# Side chain by side chain: a nanobody against NUMOD4

The target was NUMOD4: MENWKDIPGFEGRYQVSDLGRVRSLPRLVRSVSKRGLEFERPVGGVILRPGSCRGYLIVNLSGRGTIAVHLLVARAFLPCEELGLQVNHIDGIKAHNQRINLEWVTIKENQDHAVTTGLRKQSMPVKDPATGEVFASKARAIRAHGKQARKWSTT

The starting nanobody, numbered sequentially rather than by an antibody scheme: QVQLVESGGGLVQAGGSLRLSCAASGFTSEVWRMEWYRQAPGKEREGVASTSRYGHGTRYADSVKGRFTISRDNAKNTVYLQMNSLKPEDTAVYYCNVVAKRRGGPPKEYWGQGTQVTVSA

Here is the predicted structure of the unmutated complex.
Amino acid sequence: MENWKDIPGFEGRYQVSDLGRVRSLPRLVRSVSKRGLEFERPVGGVILRPGSCRGYLIVNLSGRGTIAVHLLVARAFLPCEELGLQVNHIDGIKAHNQRINLEWVTIKENQDHAVTTGLRKQSMPVKDPATGEVFASKARAIRAHGKQARKWSTT
Amino acid sequence: QVQLVESGGGLVQAGGSLRLSCAASGFTSEVWRMEWYRQAPGKEREGVASTSRYGHGTRYADSVKGRFTISRDNAKNTVYLQMNSLKPEDTAVYYCNVVAKRRGGPPKEYWGQGTQVTVSA
């Protein structure tokens, strides 16, 4: 069963589900016609269609702007807030924003997890041409061998 | 078979301490997120504390922050809740919750049977 909670600061306007969906709630808003007349029109009552930014799903909340879906889910359903934590996708798939697939992690944990599980597949392994040693990414190779590793080929 | 074995609940006077344990066994995949929840009579189940796979991403409910400490021992697949300075409002059934990463599918969530914690005035 899908559970919905109000998004803080948007009570009565937007909700987020534990399955990673965001909905607007039906309401009337005051509007001005092209001739300057005030009227009310219905808005909301829909499941928002998320956009994508670097594989992460994002939504636009009127009056706030763009926010990642995984942050809305984690804040609503993993409610123990602490500064300095990030949200990790346990299965490594950035669009899978169900509550059970999310955990709060430190920045270091998130970086180590992403490299270990292949979440950062664009961080391709590189090989030291002199020794044959393989590093998980160019960044790691640079930390080990300095700027010369910038020119090493991916494997 | 998956098993979650909880222990450490009981009756304690206000100001006292208890340590809850939940040992997770029988998993064929990696145990990831481990959490504690509680449910007092007539109330919704609420999250108490959460720890990430490596134990460094810890989170606490505001009502227990500074008094409770979650920790885990990955060698034993065991999560702990050290509860200090207990108050009568901490009285509840405490549940452990484990999320395991599955091979070829979404993670799966498991719940313990719960252990009663009662804090007398």

Every structure here, and every gain, loss or tie, was computed rather than measured.

## Trial 1

With S52->I + R53->K + V99->Y + P107->L, predicted affinity fell, and the starting design remained the current lead. In that design, CDR2 residues S52 and R53 hydrogen-bonded to target E109 and E103, the latter through R53's backbone. In CDR3, P107 rested on target I90 and N101, while V99 grazed target I90 and I100. Isoleucine lacks serine's hydrogen-bonding hydroxyl, but the variant could not be placed reliably, so the cause remained open.

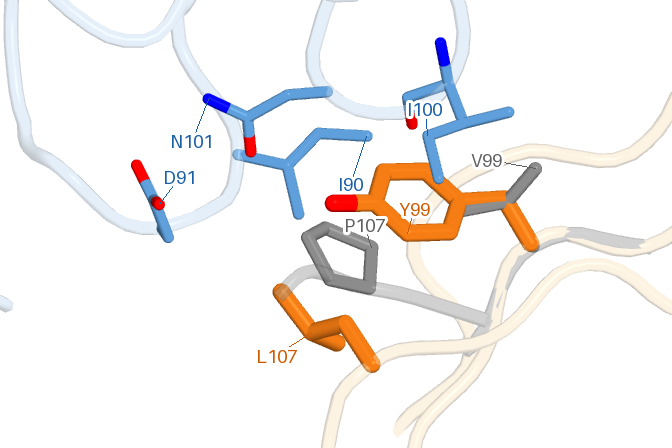
P107->L and V99->Y laid onto the earlier pose near target I90, D91, I100 and N101, with old side chains gray, new ones orange and target residues blue. In every panel, a dashed line is a polar contact in that particular model; the text counts only contacts that most of the models share.

## Trial 2

A49->S + K101->F raised predicted affinity sharply. At CDR3 position 101, lysine had leaned on target I90; phenylalanine lay against both I90 and D91. An aromatic ring plausibly made a better partner for isoleucine than a flexible, charged chain did. In the framework, the new serine brushed target C80, and binder Y37 gained packing against target P79. The credit could not be divided, and both replacements entered the current lead.

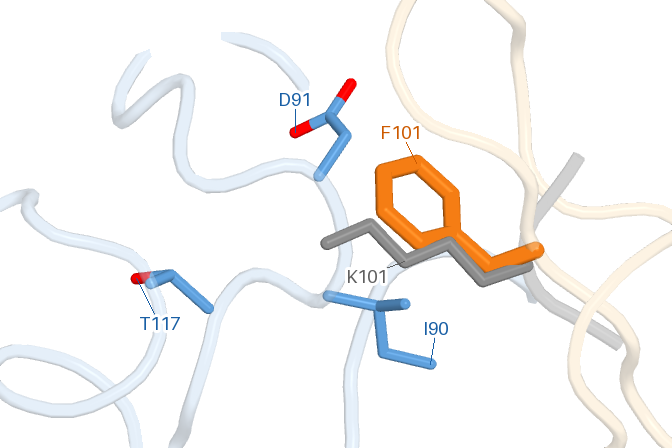
K101->F beside target I90, D91 and T117.

## Trial 3

The modelled interaction became much weaker with V48->W + V99->D, so the current lead stayed. Framework V48 had only skimmed target C80, and binder V99 had done the same with target I90 and I100. No dependable pose emerged for the variant. Putting a charge beside two isoleucines may have been costly, though the bulky tryptophan could also have contributed.

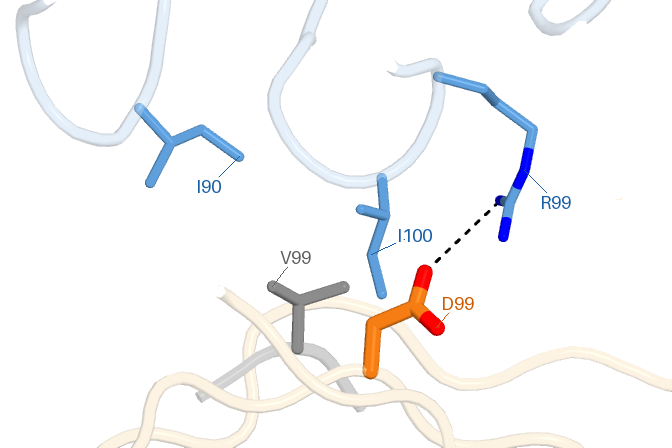
V99->D with target I90, R99 and I100.

## Trial 4

S29->G + S52->G + Y54->G + P106->G was superior by the score, and all four glycines joined the current lead. None made a lasting target contact. Binder S29 and P106 had made none either, while S52 gave up its hydrogen bond to target E109 and Y54 its faint contacts with target E109, D112 and T116.

The pose shifted, and R33 in CDR1 gained a hydrogen bond to the backbone of target I100. Glycine takes little room and allows unusual backbone angles, so the loops may have settled more comfortably.

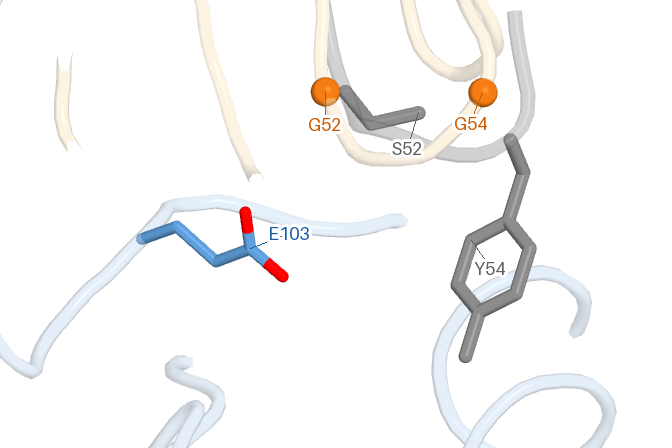
Y54->G and S52->G near target E103, with the old binder laid onto the new pose.

## Trial 5

Predicted affinity held about level with V48->Y + R53->L, leaving the current lead in place. Tyrosine brushed target C80 just as valine had, so position 48 could evidently accept a ring. Binder R53 had lightly touched target H113, T116 and T117, whereas leucine grazed target R140. Salt bridges appeared between binder E30 and target R140, and binder R33 and target E103, without a net benefit.

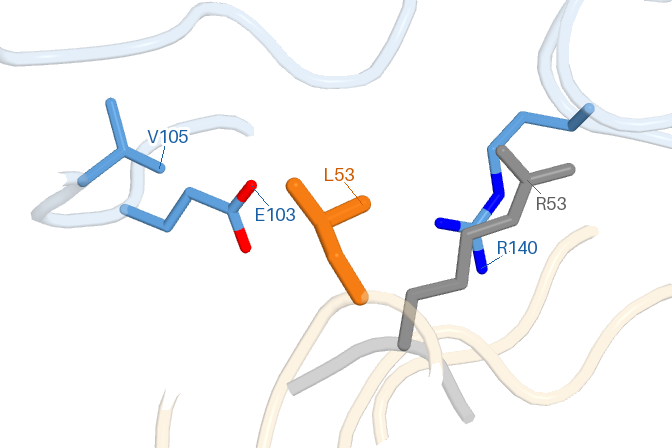
R53->L near target E103, V105 and R140, with the old binder laid onto the new pose.

## Trial 6

V48->P + S49->D brought a steep fall in predicted affinity and was discarded. Both framework positions lost their light contact with target C80. Binder R59 also came off target C80 and L85, and binder K65 lost its salt bridge to target E82. Proline and aspartate are both poor strand formers, so they may have disturbed the framework supporting these contacts.

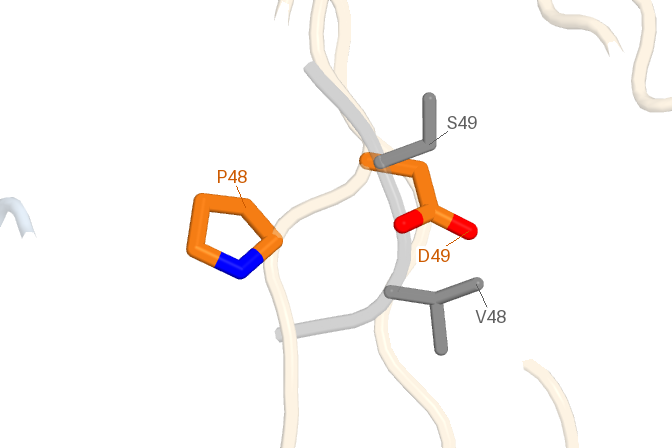
V48->P and S49->D, with the old binder laid onto the new pose and no target residue close enough to draw.

## Trial 7

The CDR3 combination V99->F + F101->Y + P107->Q + K108->Y was far inferior by the score and was dropped. Locally it looked productive: the new phenylalanine packed against target R99 and I100, and binder Y101 hydrogen-bonded to target N101, though it left target D91. Glutamine traded proline's contacts for target I100, which Y108 merely brushed, as lysine had.

However, the pose moved. In CDR1, W32 lost its hydrogen bond to target E103, and R33 lost those to the backbone of target I100 and L102. New salt bridges elsewhere apparently did not compensate.

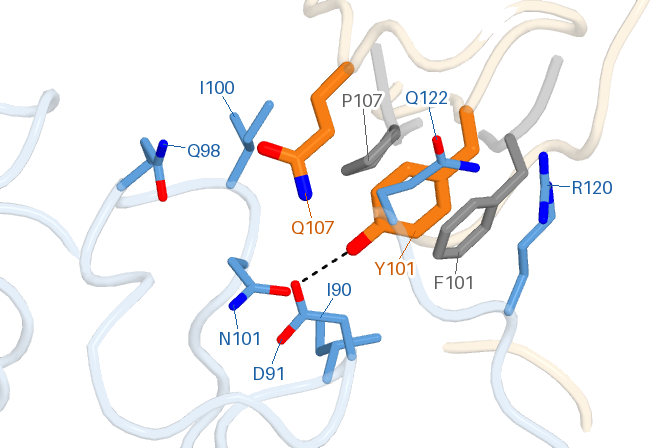
P107->Q and F101->Y among target residues including I90, D91, I100 and N101.

## Trial 8

F101->K + K108->T weakened the modelled interaction, and the current lead was kept. The restored lysine still reached target I90 and D91, while threonine lost a slight contact with target I100. In the shifted pose, binder P107 slid from target I90 to I100, and binder R33 lost its bond to the I100 backbone. This fitted a preference for phenylalanine at 101, although the second replacement prevented a clean test.

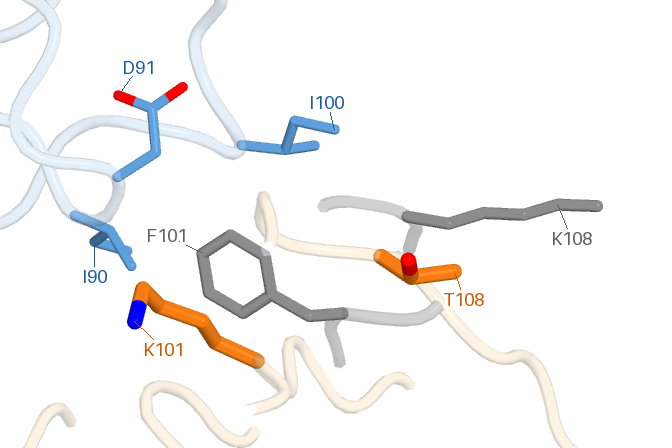
F101->K and K108->T near target I90, D91 and I100.

## Trial 9

Predicted affinity dropped a long way with F101->Y + E109->N, and neither was adopted. Tyrosine kept phenylalanine's contacts with target I90 and D91. The binder's E109, in CDR3, had formed a salt bridge with target R99; neutral asparagine retained only the packing on target I100. The pose shifted and binder E35 paired with that arginine instead, but binder W32, R33 and R59 each lost a contact. The original charge pair may have helped hold the nanobody's orientation.

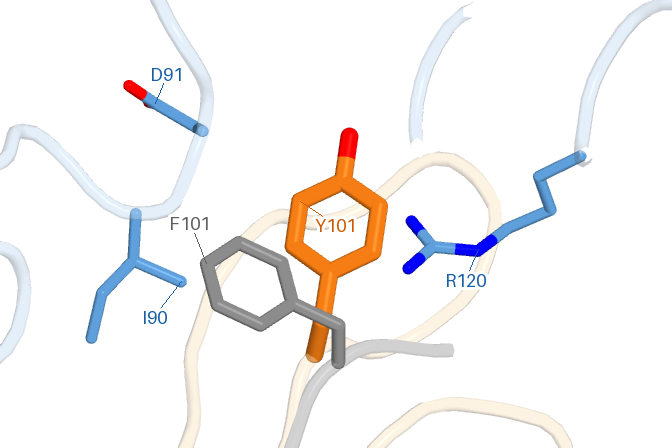
F101->Y near target I90, D91 and R120, with the old binder laid onto the new pose.

## Trial 10

With R53->N + E109->W, the modelled interaction grew much weaker, so the current lead stood. Asparagine lost arginine's marginal contacts. Tryptophan spread across target I90, I100 and N101 and hydrogen-bonded to the I100 backbone, but could not reproduce the salt bridge to target R99. As the pose moved, binder R59, K65 and F101 let go of target C80, E82 and D91, respectively. The large ring seemed to gain its contacts at the expense of the wider fit.

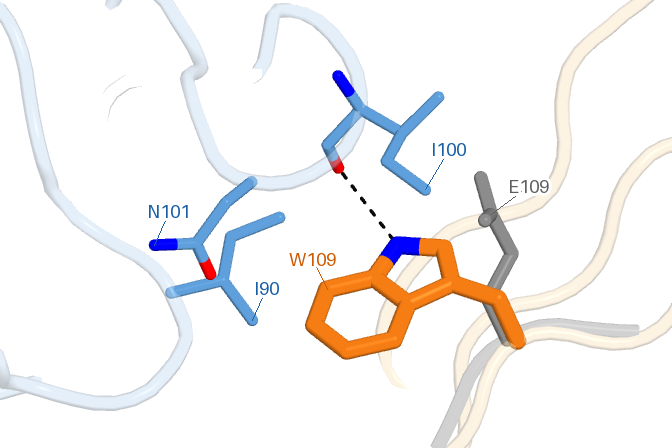
E109->W beside target I90, I100 and N101, with the old binder laid onto the new pose.

## Trial 11

R53->G + F101->Y + K108->R + E109->A scored as far inferior and was set aside. Glycine only grazed target E103, and arginine brushed target I100 as lysine had. Tyrosine left target I90 and D91 for R120. Alanine still touched target I100 but had no charge to offer target R99. Losing both the ring's usual seat and that salt bridge probably outweighed binder H56's new packing on target V105 and E109.

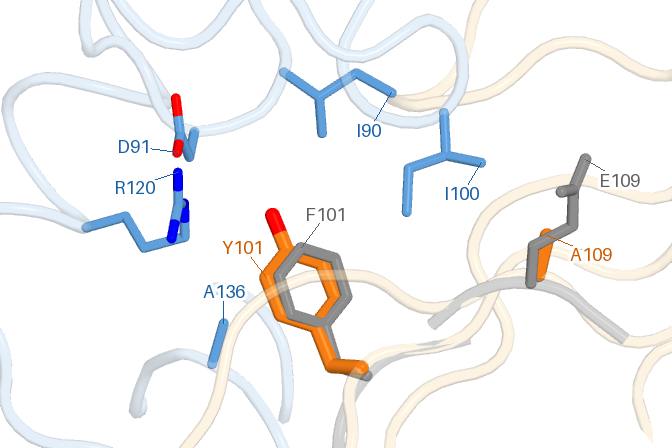
F101->Y and E109->A near target I90, D91, I100 and R120, with the old binder laid onto the new pose.

## Trial 12

Predicted affinity declined with G52->Y + R53->Y + F101->V + P107->L, leaving the current lead unchanged. The tyrosines gave CDR2 a richer interface, with packing on target E103, V105 and E109 and hydrogen bonds to target E103, E109 and T116. Leucine kept proline's partners and added target I100. But in the altered pose, valine sat on target L119 rather than I90 and D91. That departure may have mattered more than all the additions.

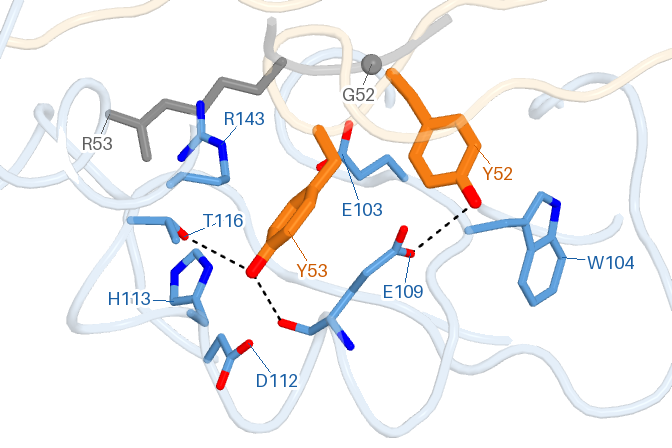
R53->Y and G52->Y near target residues including E103, E109 and T116, with the old binder laid onto the new pose.

## Trial 13

R53->S + F101->R made the modelled interaction weaker and was not carried forward. Serine engaged more closely than arginine had, touching target I90 and hydrogen-bonding to target E103. The new arginine at 101 found no stable partner, despite phenylalanine having sat beside the acidic target D91. The pose shifted, and binder P107 also came away from target I90 and N101. Losing CDR3's hold on this patch was the likely cost.

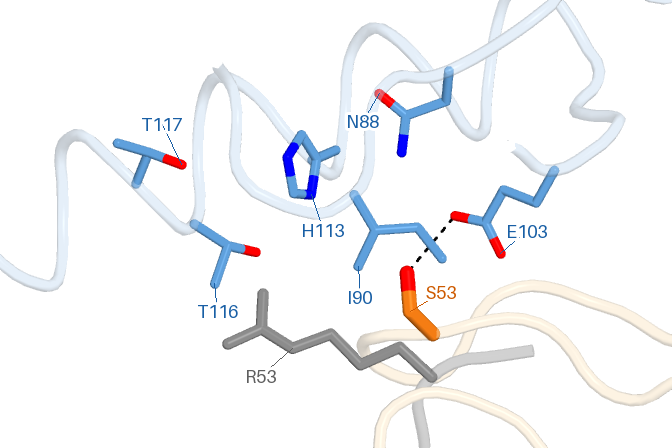
R53->S among target residues including N88, I90, E103 and H113.

## Trial 14

A large fall in predicted affinity followed S49->D + G52->S + V99->N + P107->A, and the current lead stayed. Serine and asparagine gained packing on target E103 and I100, respectively. Aspartate again lost the touch on target C80, and alanine made only glancing contacts where proline had packed. The pose changed, separating binder W32 from target E103, R33 from the target I100 backbone and R59 from target C80. The damage was too widespread to assign to one replacement.

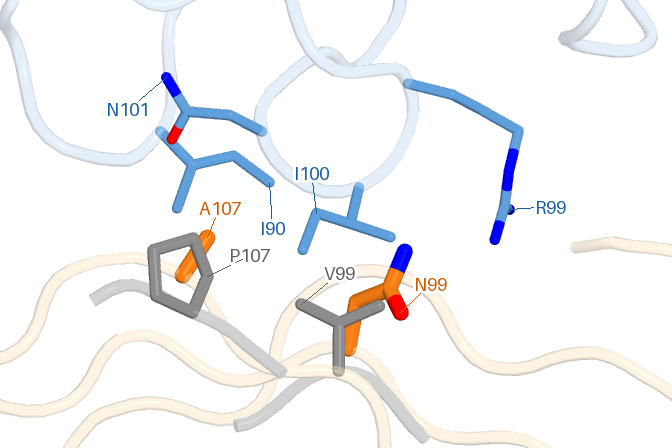
P107->A and V99->N near target I90, R99, I100 and N101.

## Trial 15

G47->E + R53->K + F101->E + P107->V proved inferior by the score and was rejected. Framework position 47 lost its slight contact with target P79, and lysine at 53 found no steady partner. Glutamate at 101 stayed on target I90 and formed a salt bridge with target R120, while valine added target I100 to proline's contacts. Yet the pose moved and the same W32, R33 and R59 contacts were lost as in trial 14, suggesting that these mattered more than a new charge pair.

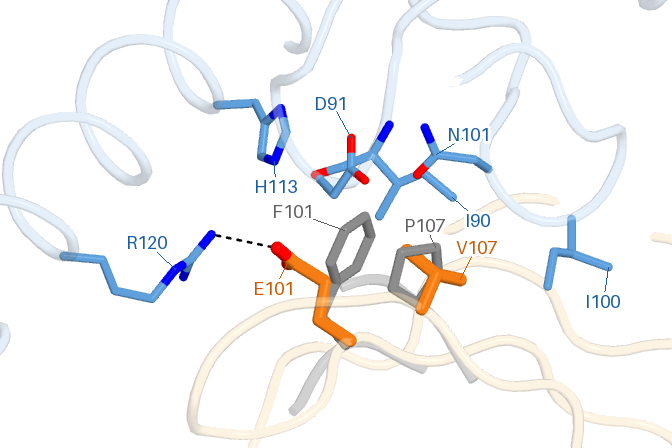
F101->E and P107->V near target I90, D91, I100 and R120, with the old binder laid onto the new pose.

## Trial 16

The modelled interaction weakened greatly with S49->G + V99->L + F101->W + P107->N, so none was kept. Glycine still brushed target C80, and leucine packed on target I100. Tryptophan held target I90 but not D91. Asparagine exchanged proline's packing for contact with target I100 and hydrogen bonds to its backbone and to target N101. In the displaced pose, binder R33 lost its own bond to that backbone and binder R59 left target C80. Removing proline's rigidity may have contributed.

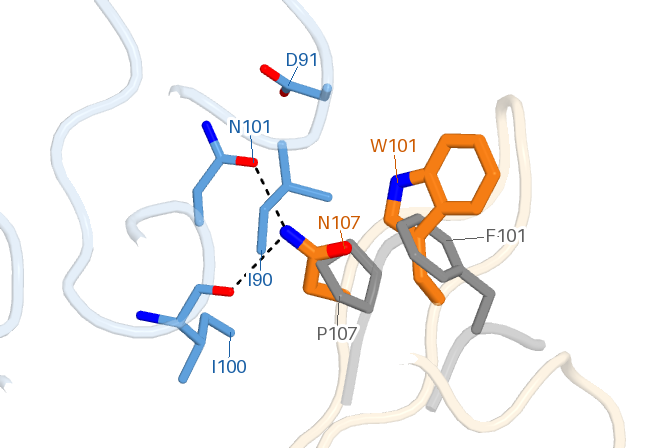
P107->N and F101->W beside target I90, D91, I100 and N101.

## Trial 17

For G47->T + S49->T + R53->K + V99->R, predicted affinity fell heavily, and the current lead remained. Threonine at 47 packed on target P79, threonine at 49 lost target C80, and lysine only grazed target T116. The new arginine hydrogen-bonded to the backbone of target R99, I100 and L102, while binder R33 lost its bonds to the latter two. It thus appeared to take over an occupied site, while also bringing its positive charge close to that of target R99.

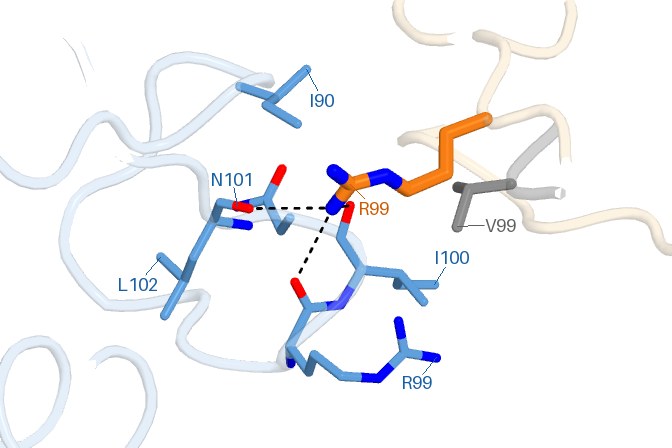
V99->R among target I90, R99, I100, N101 and L102.

## The best design and what NUMOD4 wants

The best design came from trial 4 and was far superior to the start by the score. It carried S29->G + A49->S + S52->G + Y54->G + K101->F + P106->G, and its interface was predicted with moderate confidence.

Its sequence: QVQLVESGGGLVQAGGSLRLSCAASGFTGEVWRMEWYRQAPGKEREGVSSTGRGGHGTRYADSVKGRFTISRDNAKNTVYLQMNSLKPEDTAVYYCNVVAFRRGGGPKEYWGQGTQVTVSA

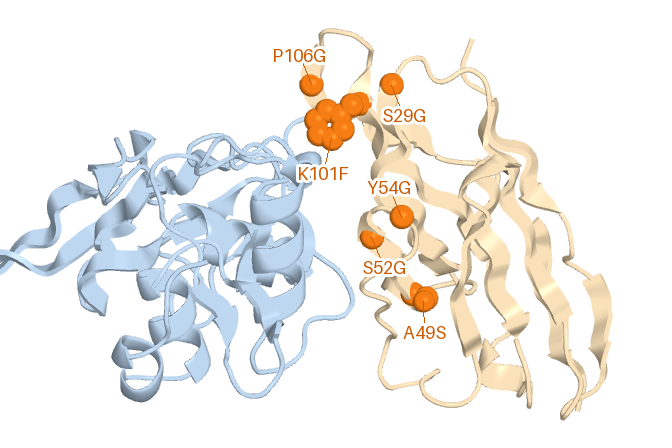
The final complex, with the target pale blue, the binder pale orange and side chains that differ from the start as orange spheres.

The predictions favor nonpolar rings around target I90: binder W32, F101 and P107, with F101 also reaching target D91 and P107 reaching target N101. They favor an acidic side chain at binder 109, facing target R99, and an arginine at binder 33 that donates hydrogen bonds to the backbone of target I100 and L102. W32 adds a hydrogen bond to target E103.

A second patch uses binder Y37's ring on target P79, the long R59 side chain on target C80 and L85, and the positive K65 opposite target E82. R59 also pairs with target E109. Glycines at binder 29, 52, 54 and 106 were favored as a group, while positions 48 and 53 tolerated some change.

The predictions discourage replacing binder S49, V99, F101, P107 or E109. Every variant that did so from trial 3 onward scored lower, although each carried several replacements. Above all, they argue against adding local contacts at the cost of CDR3's packing on target I90, binder R33's backbone bonds or binder R59's seat on target C80.